# Mutations in a minibinder against a Pseudomonas VF_A0006 family protein

The target was a VF_A0006 family four-cysteine protein from Pseudomonas, or possibly one domain of it.

Target sequence: MSYKVSAICFLVMAFSSGAFADDDEYNACLLQYQKDAKTNLSAYLIEYACRKTYQEGAFLLGKEKAYYECLLKNIPGVENSMAVNQIQNACRRQYLE

Starting minibinder: DEESEELDEFIENQFKIFKQYGKMAKKAPGKGNEEAFKLFQQMLSALIKLREARKNGGSPEEIEQLLEKFLILSFEFQEVMFNQ

The two are predicted to dock like this:
């Protein structure tokens, strides 16, 4: 009886480990890019791009991936919220529209 | 300064866009995402507060916080309208 319970717990942990692998990439993304966030809007968009890429991207289209990568590449270090907003719009136009 | 003038122009342009969107919504009644409508109302409220803070000599920190709130809401609205 206890052996079958242990086997069930092992399968649940195996699925949880898969989810944690996605969380590991998400956390690495945050660590890489959030250190250079200079505005609250930057921090918001960086988290959004990391989450969309590594936690919500099971069937991510290539253009969506390119859009999120455009945000992560161009937003860090920008000190002006209006400029961050303009960058987000430029990435959207270039890859999603 | 030039950043203040750009911000004031941005604010007024956003009000023009909201007026135009409201006119289009009236022409197509009965269509609406409830989440999008709530975000639209939150954006308009944030924009009004931002303009009022600009007119009343709000601190640069207050102005930046209100601007960022509006921009985040605007991004969320775009996501609801264009991504389903």
């Amino acid at each position: 009886m206890s052996y079958k319970v242990s086997a069930i717990c092992f399968l649940v942990m195996a699925f949880s480990s898969g989810a944690f692998a996605d969380d590991d990439e998400y956390n690495a993304c945050l660590l890489q890019y959030q250190k250079d966030a200079k505005t609250n809007l930057s921090a918001y968009l960086i988290e959004y791009a990391c989450r969309k890429t590594y936690q919500e991207g099971a069937f991510l289209l290539g253009k969506e991936k390119a859009y999120y990568e455009c945000l992560l590449k161009n937003i860090p270090g920008v000190e002006n919220s209006m400029a961050v907003n303009q960058i987000q719009n430029a990435c959207r136009r270039q890859y999603l529209e | 300064d030039e950043e203040s003038e750009e911000l004031d122009e941005f604010i007024e342009n956003q009000f023009k866009i909201f007026k135009q969107y409201g006119k289009m919504a009236k022409k197509a009644p009965g269509k609406g995402n409830e989440e999008a409508f709530k975000l639209f109302q939150q954006m308009l409220s944030a924009l009004i507060k931002l303009r009022e803070a600009r007119k009343n000599g709000g601190s640069p920190e207050e102005i930046e916080q209100l601007l960022e709130k509006f921009l985040i809401l605007s991004f969320e609205f775009q996501e609801v309208m264009f991504n389903q």

All structures and binding outcomes described here came from computation, not experiment.

## Step 1: E68L

E68L vs. the reference (the best design so far, here the starting one): far weaker predicted binding. E68, on the binder's third helix, had hydrogen-bonded to the backbone of target N40 and L41 and to the side chains of N40 and S81. Leucine cannot form these bonds, which probably explains why the variant had no reliable placement on the target.

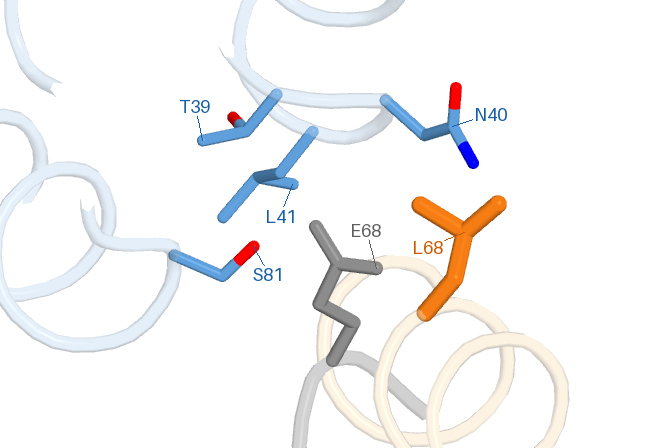
Binder mutation E68L near target N40, L41 and S81, with the old side chain gray, the new one orange and target residues blue. Throughout, dashed lines are the polar contacts of just the one model drawn; the text goes by what most predictions agree on, which may be fewer bonds.

## Step 2: F75R

Due to F75R, the predicted interaction was severely undermined. F75, also on helix 3, had rested against target Y44, L45, Y48 and Q88. With arginine, the complex could not be modelled confidently, suggesting that this largely nonpolar patch suited an aromatic ring much better than a flexible, charged side chain.

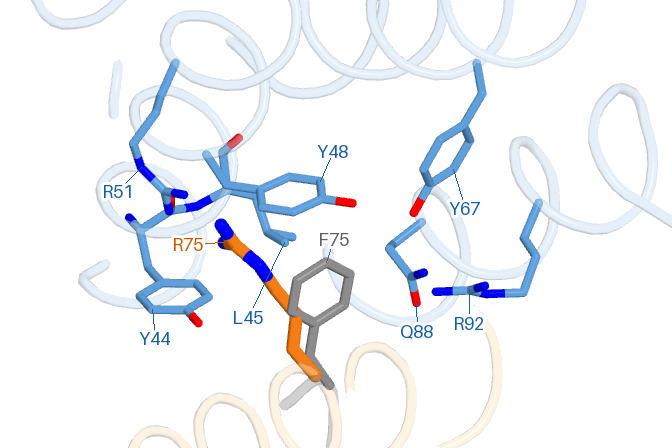
F75R laid onto the earlier design's pose, near target Y44, L45, Y48 and Q88.

## Step 3: F10W/L71H/E76V

According to the prediction, the F10W/L71H/E76V variant bound the target far worse than the reference. F10, on helix 1, had touched target M82. On helix 3, L71 had lain against target L41, S81 and N85, and E76 had hydrogen-bonded to target Y44. No dependable binding mode emerged, and the effects of the larger ring, the polar histidine and the β-branched valine could not be separated.

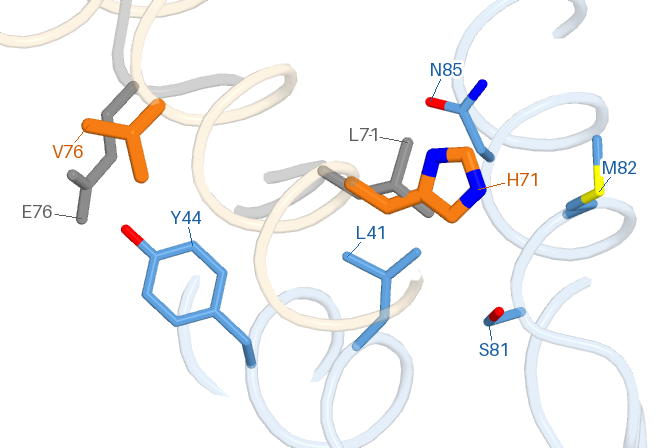
L71H and E76V near target L41, Y44, S81 and N85.

## Step 4: L67F/E68I/I72A

L67F/E68I/I72A vs. the reference: much weaker in the prediction. Binder L67 had contacted target M82, and binder I72 had contacted target Y44. The variant's position on the target was uncertain. Losing the E68 hydrogen bonds might have been enough, as in step 1, although the other mutations could have contributed.

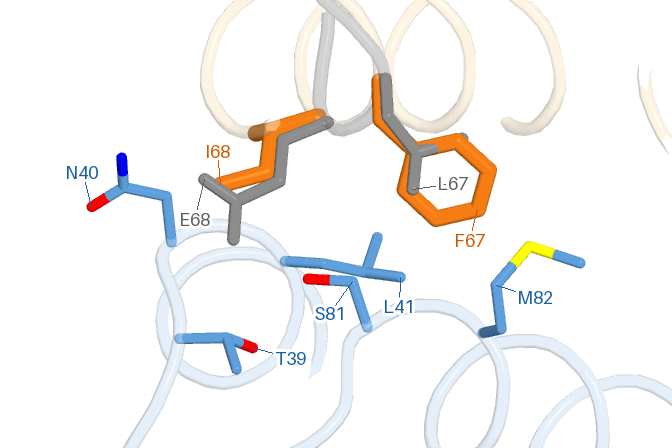
E68I and L67F laid onto the earlier design's pose, near target N40, L41, S81 and M82.

## Step 5: Q78S

With Q78S, the predicted interaction was essentially undisturbed. Q78, on helix 3, had hydrogen-bonded to target R92, whereas the shorter serine made no lasting contact. That bond apparently contributed little in this design, and the reference kept Q78.

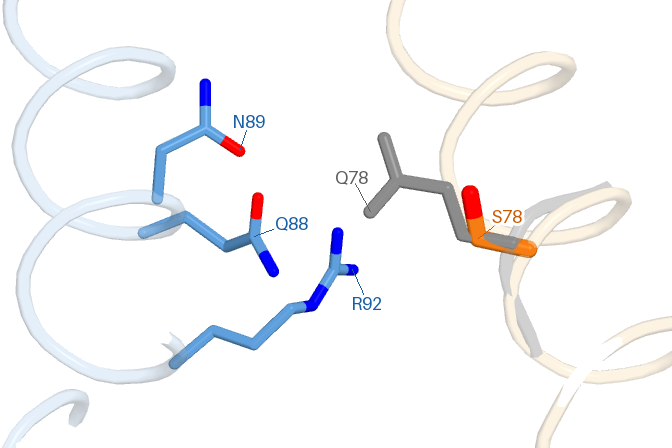
Q78S near target Q88, N89 and R92.

## Step 6: E64N

The E64N variant was predicted to bind much like the reference and was not adopted. Binder E64, early in helix 3, had hydrogen-bonded to target S81, which asparagine only grazed. The salt bridge between binder E79 and target R92 also disappeared, so neither interaction seemed essential.

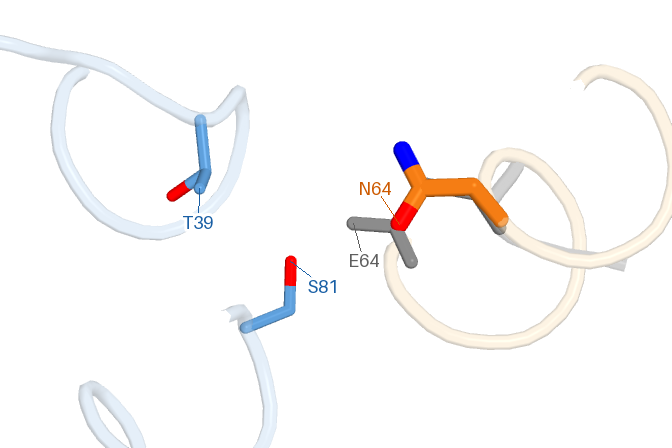
E64N near target T39 and S81.

## Step 7: E79K

E79K vs. the reference: about equivalent in predicted binding. Late in helix 3, E79 had formed a hydrogen bond to target Y48 and a salt bridge with target R92. Lysine lost both and approached the like-charged target R51, but still lay against Y48. That preserved packing may have mattered more than charge. The reference kept E79.

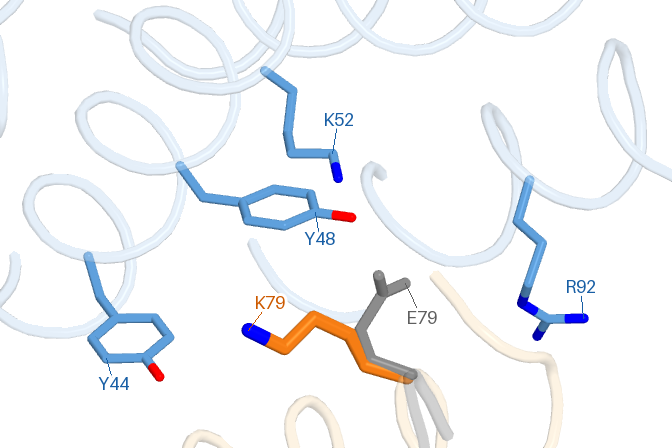
E79K near target Y48, K52 and R92.

## Step 8: E76F

Due to E76F, the modelled interaction was greatly weakened. Phenylalanine still touched target Y44 but could not reproduce the glutamate's hydrogen bond. Binder F75 also lost contact with Y44, and binder E79 lost its salt bridge with target R92. The bulky ring may have disturbed the fit of its neighbours.

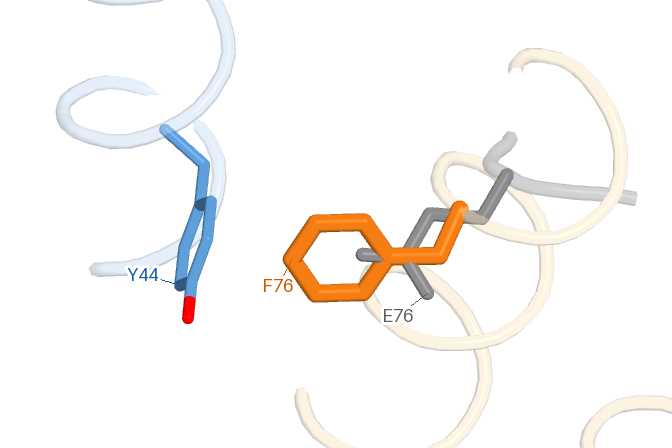
E76F beside target Y44.

## Step 9: F10L/E68Q/Q78K

According to the prediction, F10L/E68Q/Q78K bound far less well than the reference. Binder L10 still touched target M82. Q68 kept the bonds to the backbone of target N40 and L41 but lost those to the N40 and S81 side chains. K78 exchanged a hydrogen bond to target R92 for a potentially repulsive approach. A new bond from binder E3 to target N80 did not compensate, and no single mutation could be blamed.

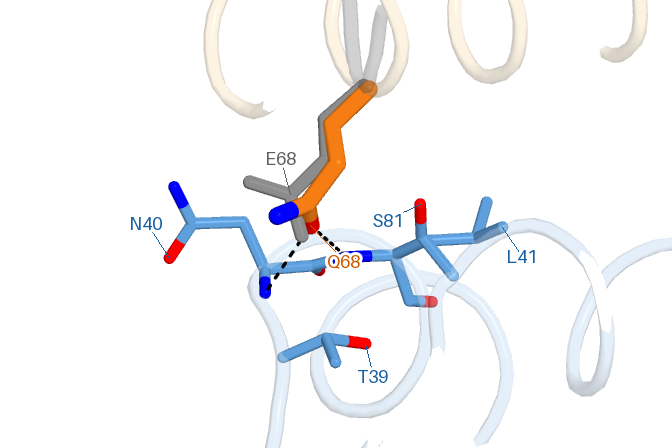
E68Q near target N40, L41 and S81.

## Step 10: N33Q/L71F/F82Y

N33Q/L71F/F82Y vs. the reference: stronger predicted binding, making this the new reference. Binder F71 retained the leucine's contacts with target L41, S81 and N85 and also reached target M82. Binder Q78 gained a hydrogen bond to target Q88. Binder positions 33 (helix 2) and 82 (end of helix 3) made no persistent target contact before or after. Fuller packing by F71 was a plausible explanation, but that mutation was never tested alone.

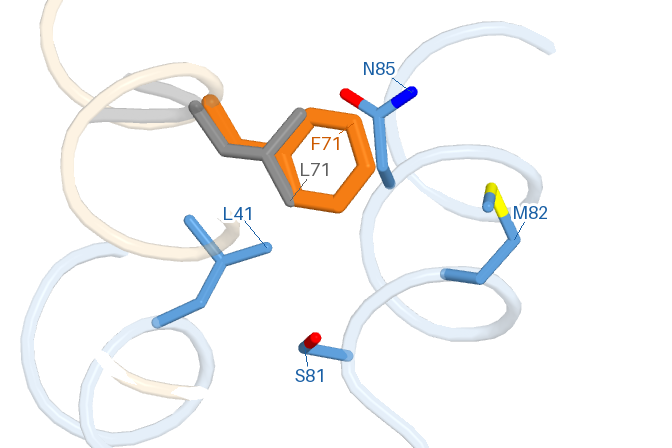
L71F near target L41, S81, M82 and N85.

## Step 11: I72S

Due to I72S, the predicted interaction was badly undermined. Isoleucine had offered a nonpolar surface to the ring of target Y44, which the small, polar serine could not replace. That loss probably explains why no convincing complex was obtained.

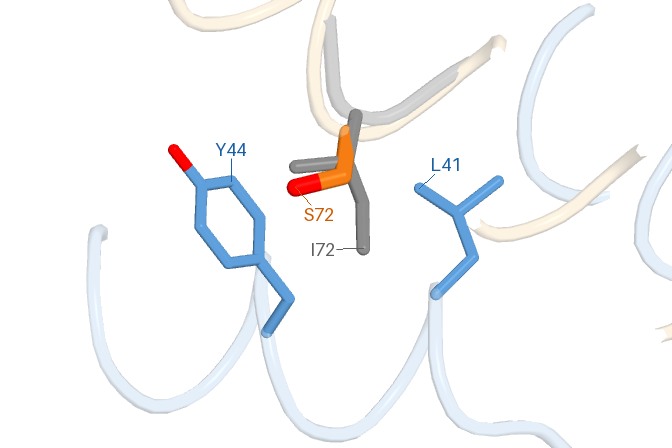
I72S laid onto the earlier design's pose, near target L41 and Y44.

## Step 12: I72F

According to the prediction, the I72F variant bound worse than the reference. Phenylalanine kept the contact with target Y44 and added one with target L41, so the contacts alone did not explain the decline. Together with I72S, this suggested that the site preferred a medium-sized aliphatic side chain.

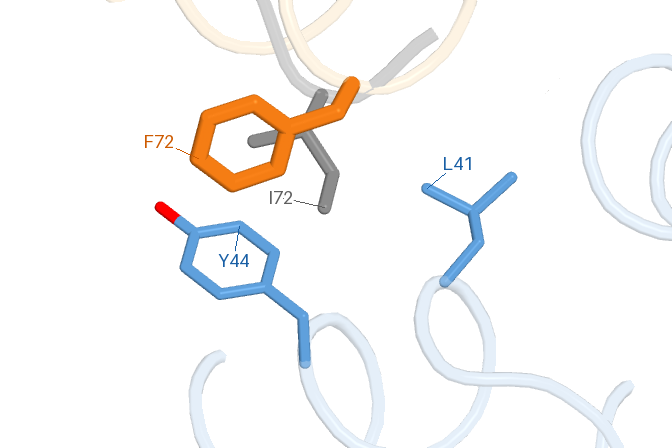
I72F near target L41 and Y44.

## Step 13: E76L

E76L vs. the reference: stronger in the prediction, and carried forward. Leucine replaced the hydrogen bond to target Y44 with nonpolar packing. Binder Q78 now packed against target R92, binder E79 hydrogen-bonded to target Y68, and binder Y82 touched target E64, while binder E68 stopped packing against target S81. Since phenylalanine had fared poorly here on the starting design, leucine's smaller size and flexibility probably mattered alongside its hydrophobicity.

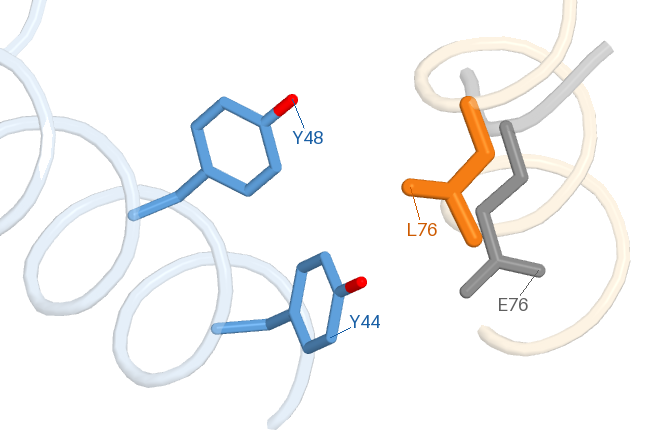
E76L near target Y44 and Y48.

## Step 14: L67W

Due to L67W, the computed interaction was sharply weakened. Tryptophan touched target M82, as leucine had. Farther along helix 3, however, binder E79 lost its bond to target Y68, and binder Y82 lost its packing against target E64 and L96. The large indole may have shifted the helix enough to loosen its far end.

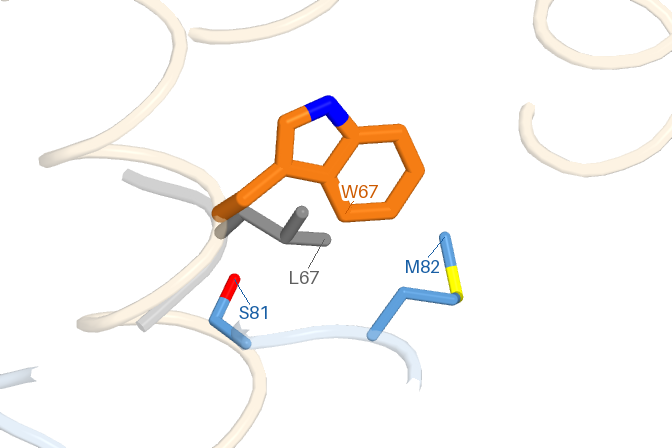
L67W near target S81 and M82.

## Step 15: N83V

According to the prediction, the N83V variant bound better than the reference, which it replaced. In the loop after helix 3, asparagine had made no sustained target contact, whereas valine packed against target E64. Binder Y82 left that residue and packed against target R92, binder L76 moved from target Y44 to Y48, and binder E79 added packing against target Y68. A small nonpolar contact in the loop thus seemed to help reseat the end of the helix.

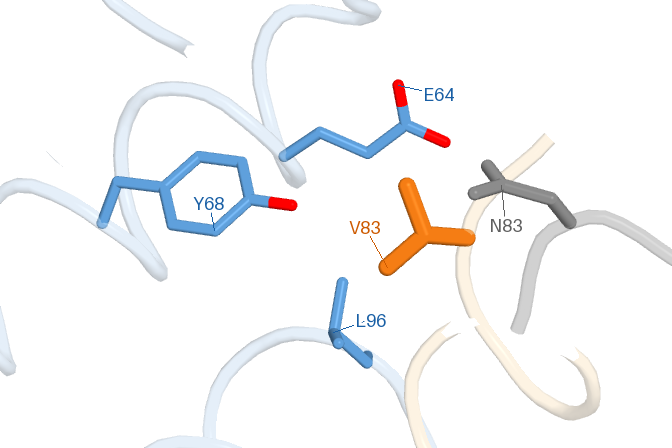
N83V near target E64, Y68 and L96, with the old binder laid onto the new pose.

## Step 16: E64N

E64N vs. the updated reference: roughly equivalent predicted binding. This time asparagine preserved the hydrogen bond to target S81, while binder E68 traded its bond to the target N40 side chain for one to S81. As in step 6, the charge at binder position 64 appeared dispensable. The reference kept E64.

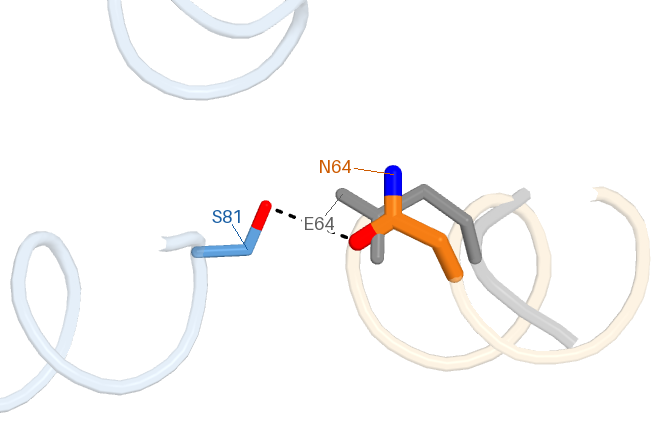
E64N beside target S81.

## Step 17: E79Y

Due to E79Y, the predicted interaction was greatly undermined. Glutamate had hydrogen-bonded to and packed against both target Y48 and Y68. Tyrosine still touched Y48 but left Y68 and bonded to target K52. Binder L76 lost contact with Y48, and the backbone of binder Q84 lost its bond to target E64. Because lysine had been tolerated in an earlier design, the rigid ring was a likelier cause than the missing charge.

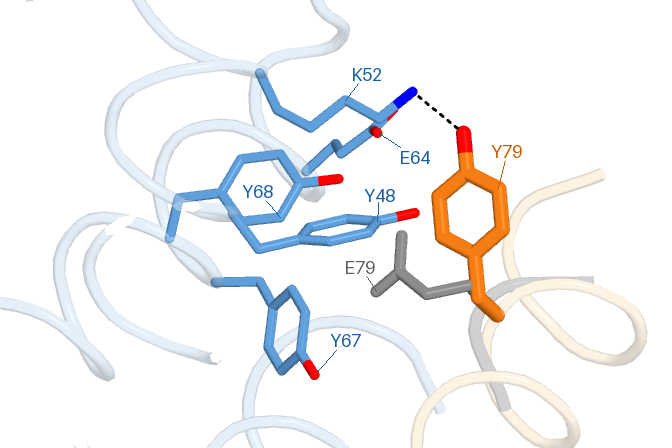
E79Y near target Y48, K52 and Y68.

## Step 18: F10I

According to the prediction, the F10I variant bound less well than the reference. Phenylalanine had reached from helix 1 to target M82, but the shorter isoleucine made no consistent target contact. New packing between binder E68 and target S81 apparently did not make up for this.

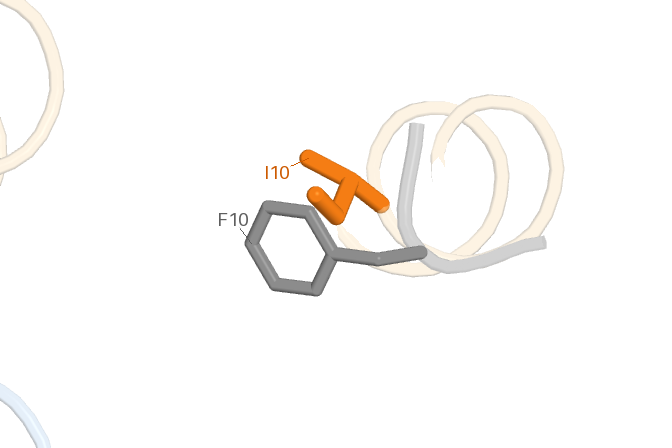
F10I with the old binder laid onto the new pose and no target residue close enough to be drawn.

## Step 19: Y82K

Y82K vs. the reference: far weaker predicted binding. Binder Y82 had lain against target R92, L96 and E97 and hydrogen-bonded to E97, whereas lysine merely brushed L96. Binder L76 also lost contact with target Y48, and binder Q78 and E79 lost their bonds to target N89 and Y68, respectively. The aromatic ring had probably steadied this end of the interface.

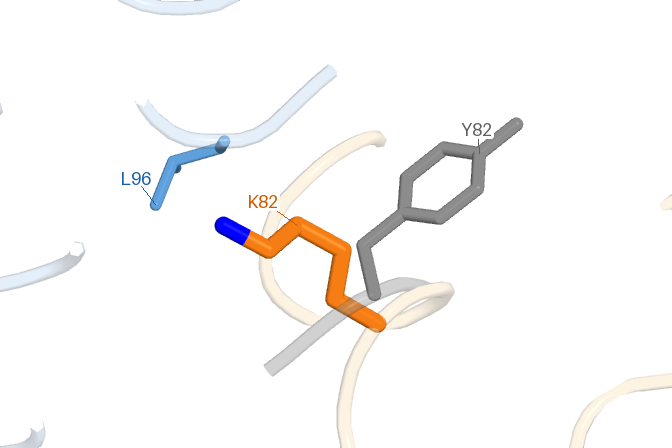
Y82K near target L96, with the old binder laid onto the new pose.

## Final design

The best design was the reference established in step 15, carrying N33Q/L71F/E76L/F82Y/N83V. It was predicted to bind far better than the starting design, with a confidently modelled interface.

Final sequence: DEESEELDEFIENQFKIFKQYGKMAKKAPGKGQEEAFKLFQQMLSALIKLREARKNGGSPEEIEQLLEKFFILSFLFQEVMYVQ

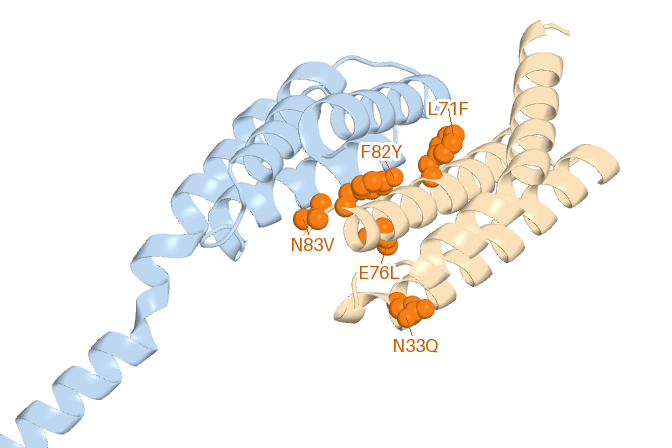
The final complex, with the target pale blue, the binder pale orange and side chains that differ from the start shown as orange spheres.

## What the predictions favored at this target

Helix 3 of the binder carried most of the interface. The predictions favored glutamate at binder position 68, bonded to the backbone of target N40 and L41, and phenylalanine at 75, against target Y44, L45, Y48 and Q88. Medium-sized aliphatic residues suited binder positions 67, 72 and 76, facing target M82, Y44 and Y48, respectively. Binder F10 and F71 also met target M82, although F71 was only introduced alongside other mutations.

Toward the binder's C terminus, the predictions favored E79 against target Y48 and Y68, Y82 against target R92, L96 and E97, and V83 against target E64. Binder position 64 tolerated asparagine, while 78 and 79 tolerated serine and lysine, respectively, in the starting design.

The changes to avoid, according to the predictions, were a nonpolar residue at binder position 68, serine at 72, positive charge at 75 or 82, and isoleucine at 10. Larger aromatic rings at 67, 72, 76 and 79 were also disfavored, even though each still touched the target.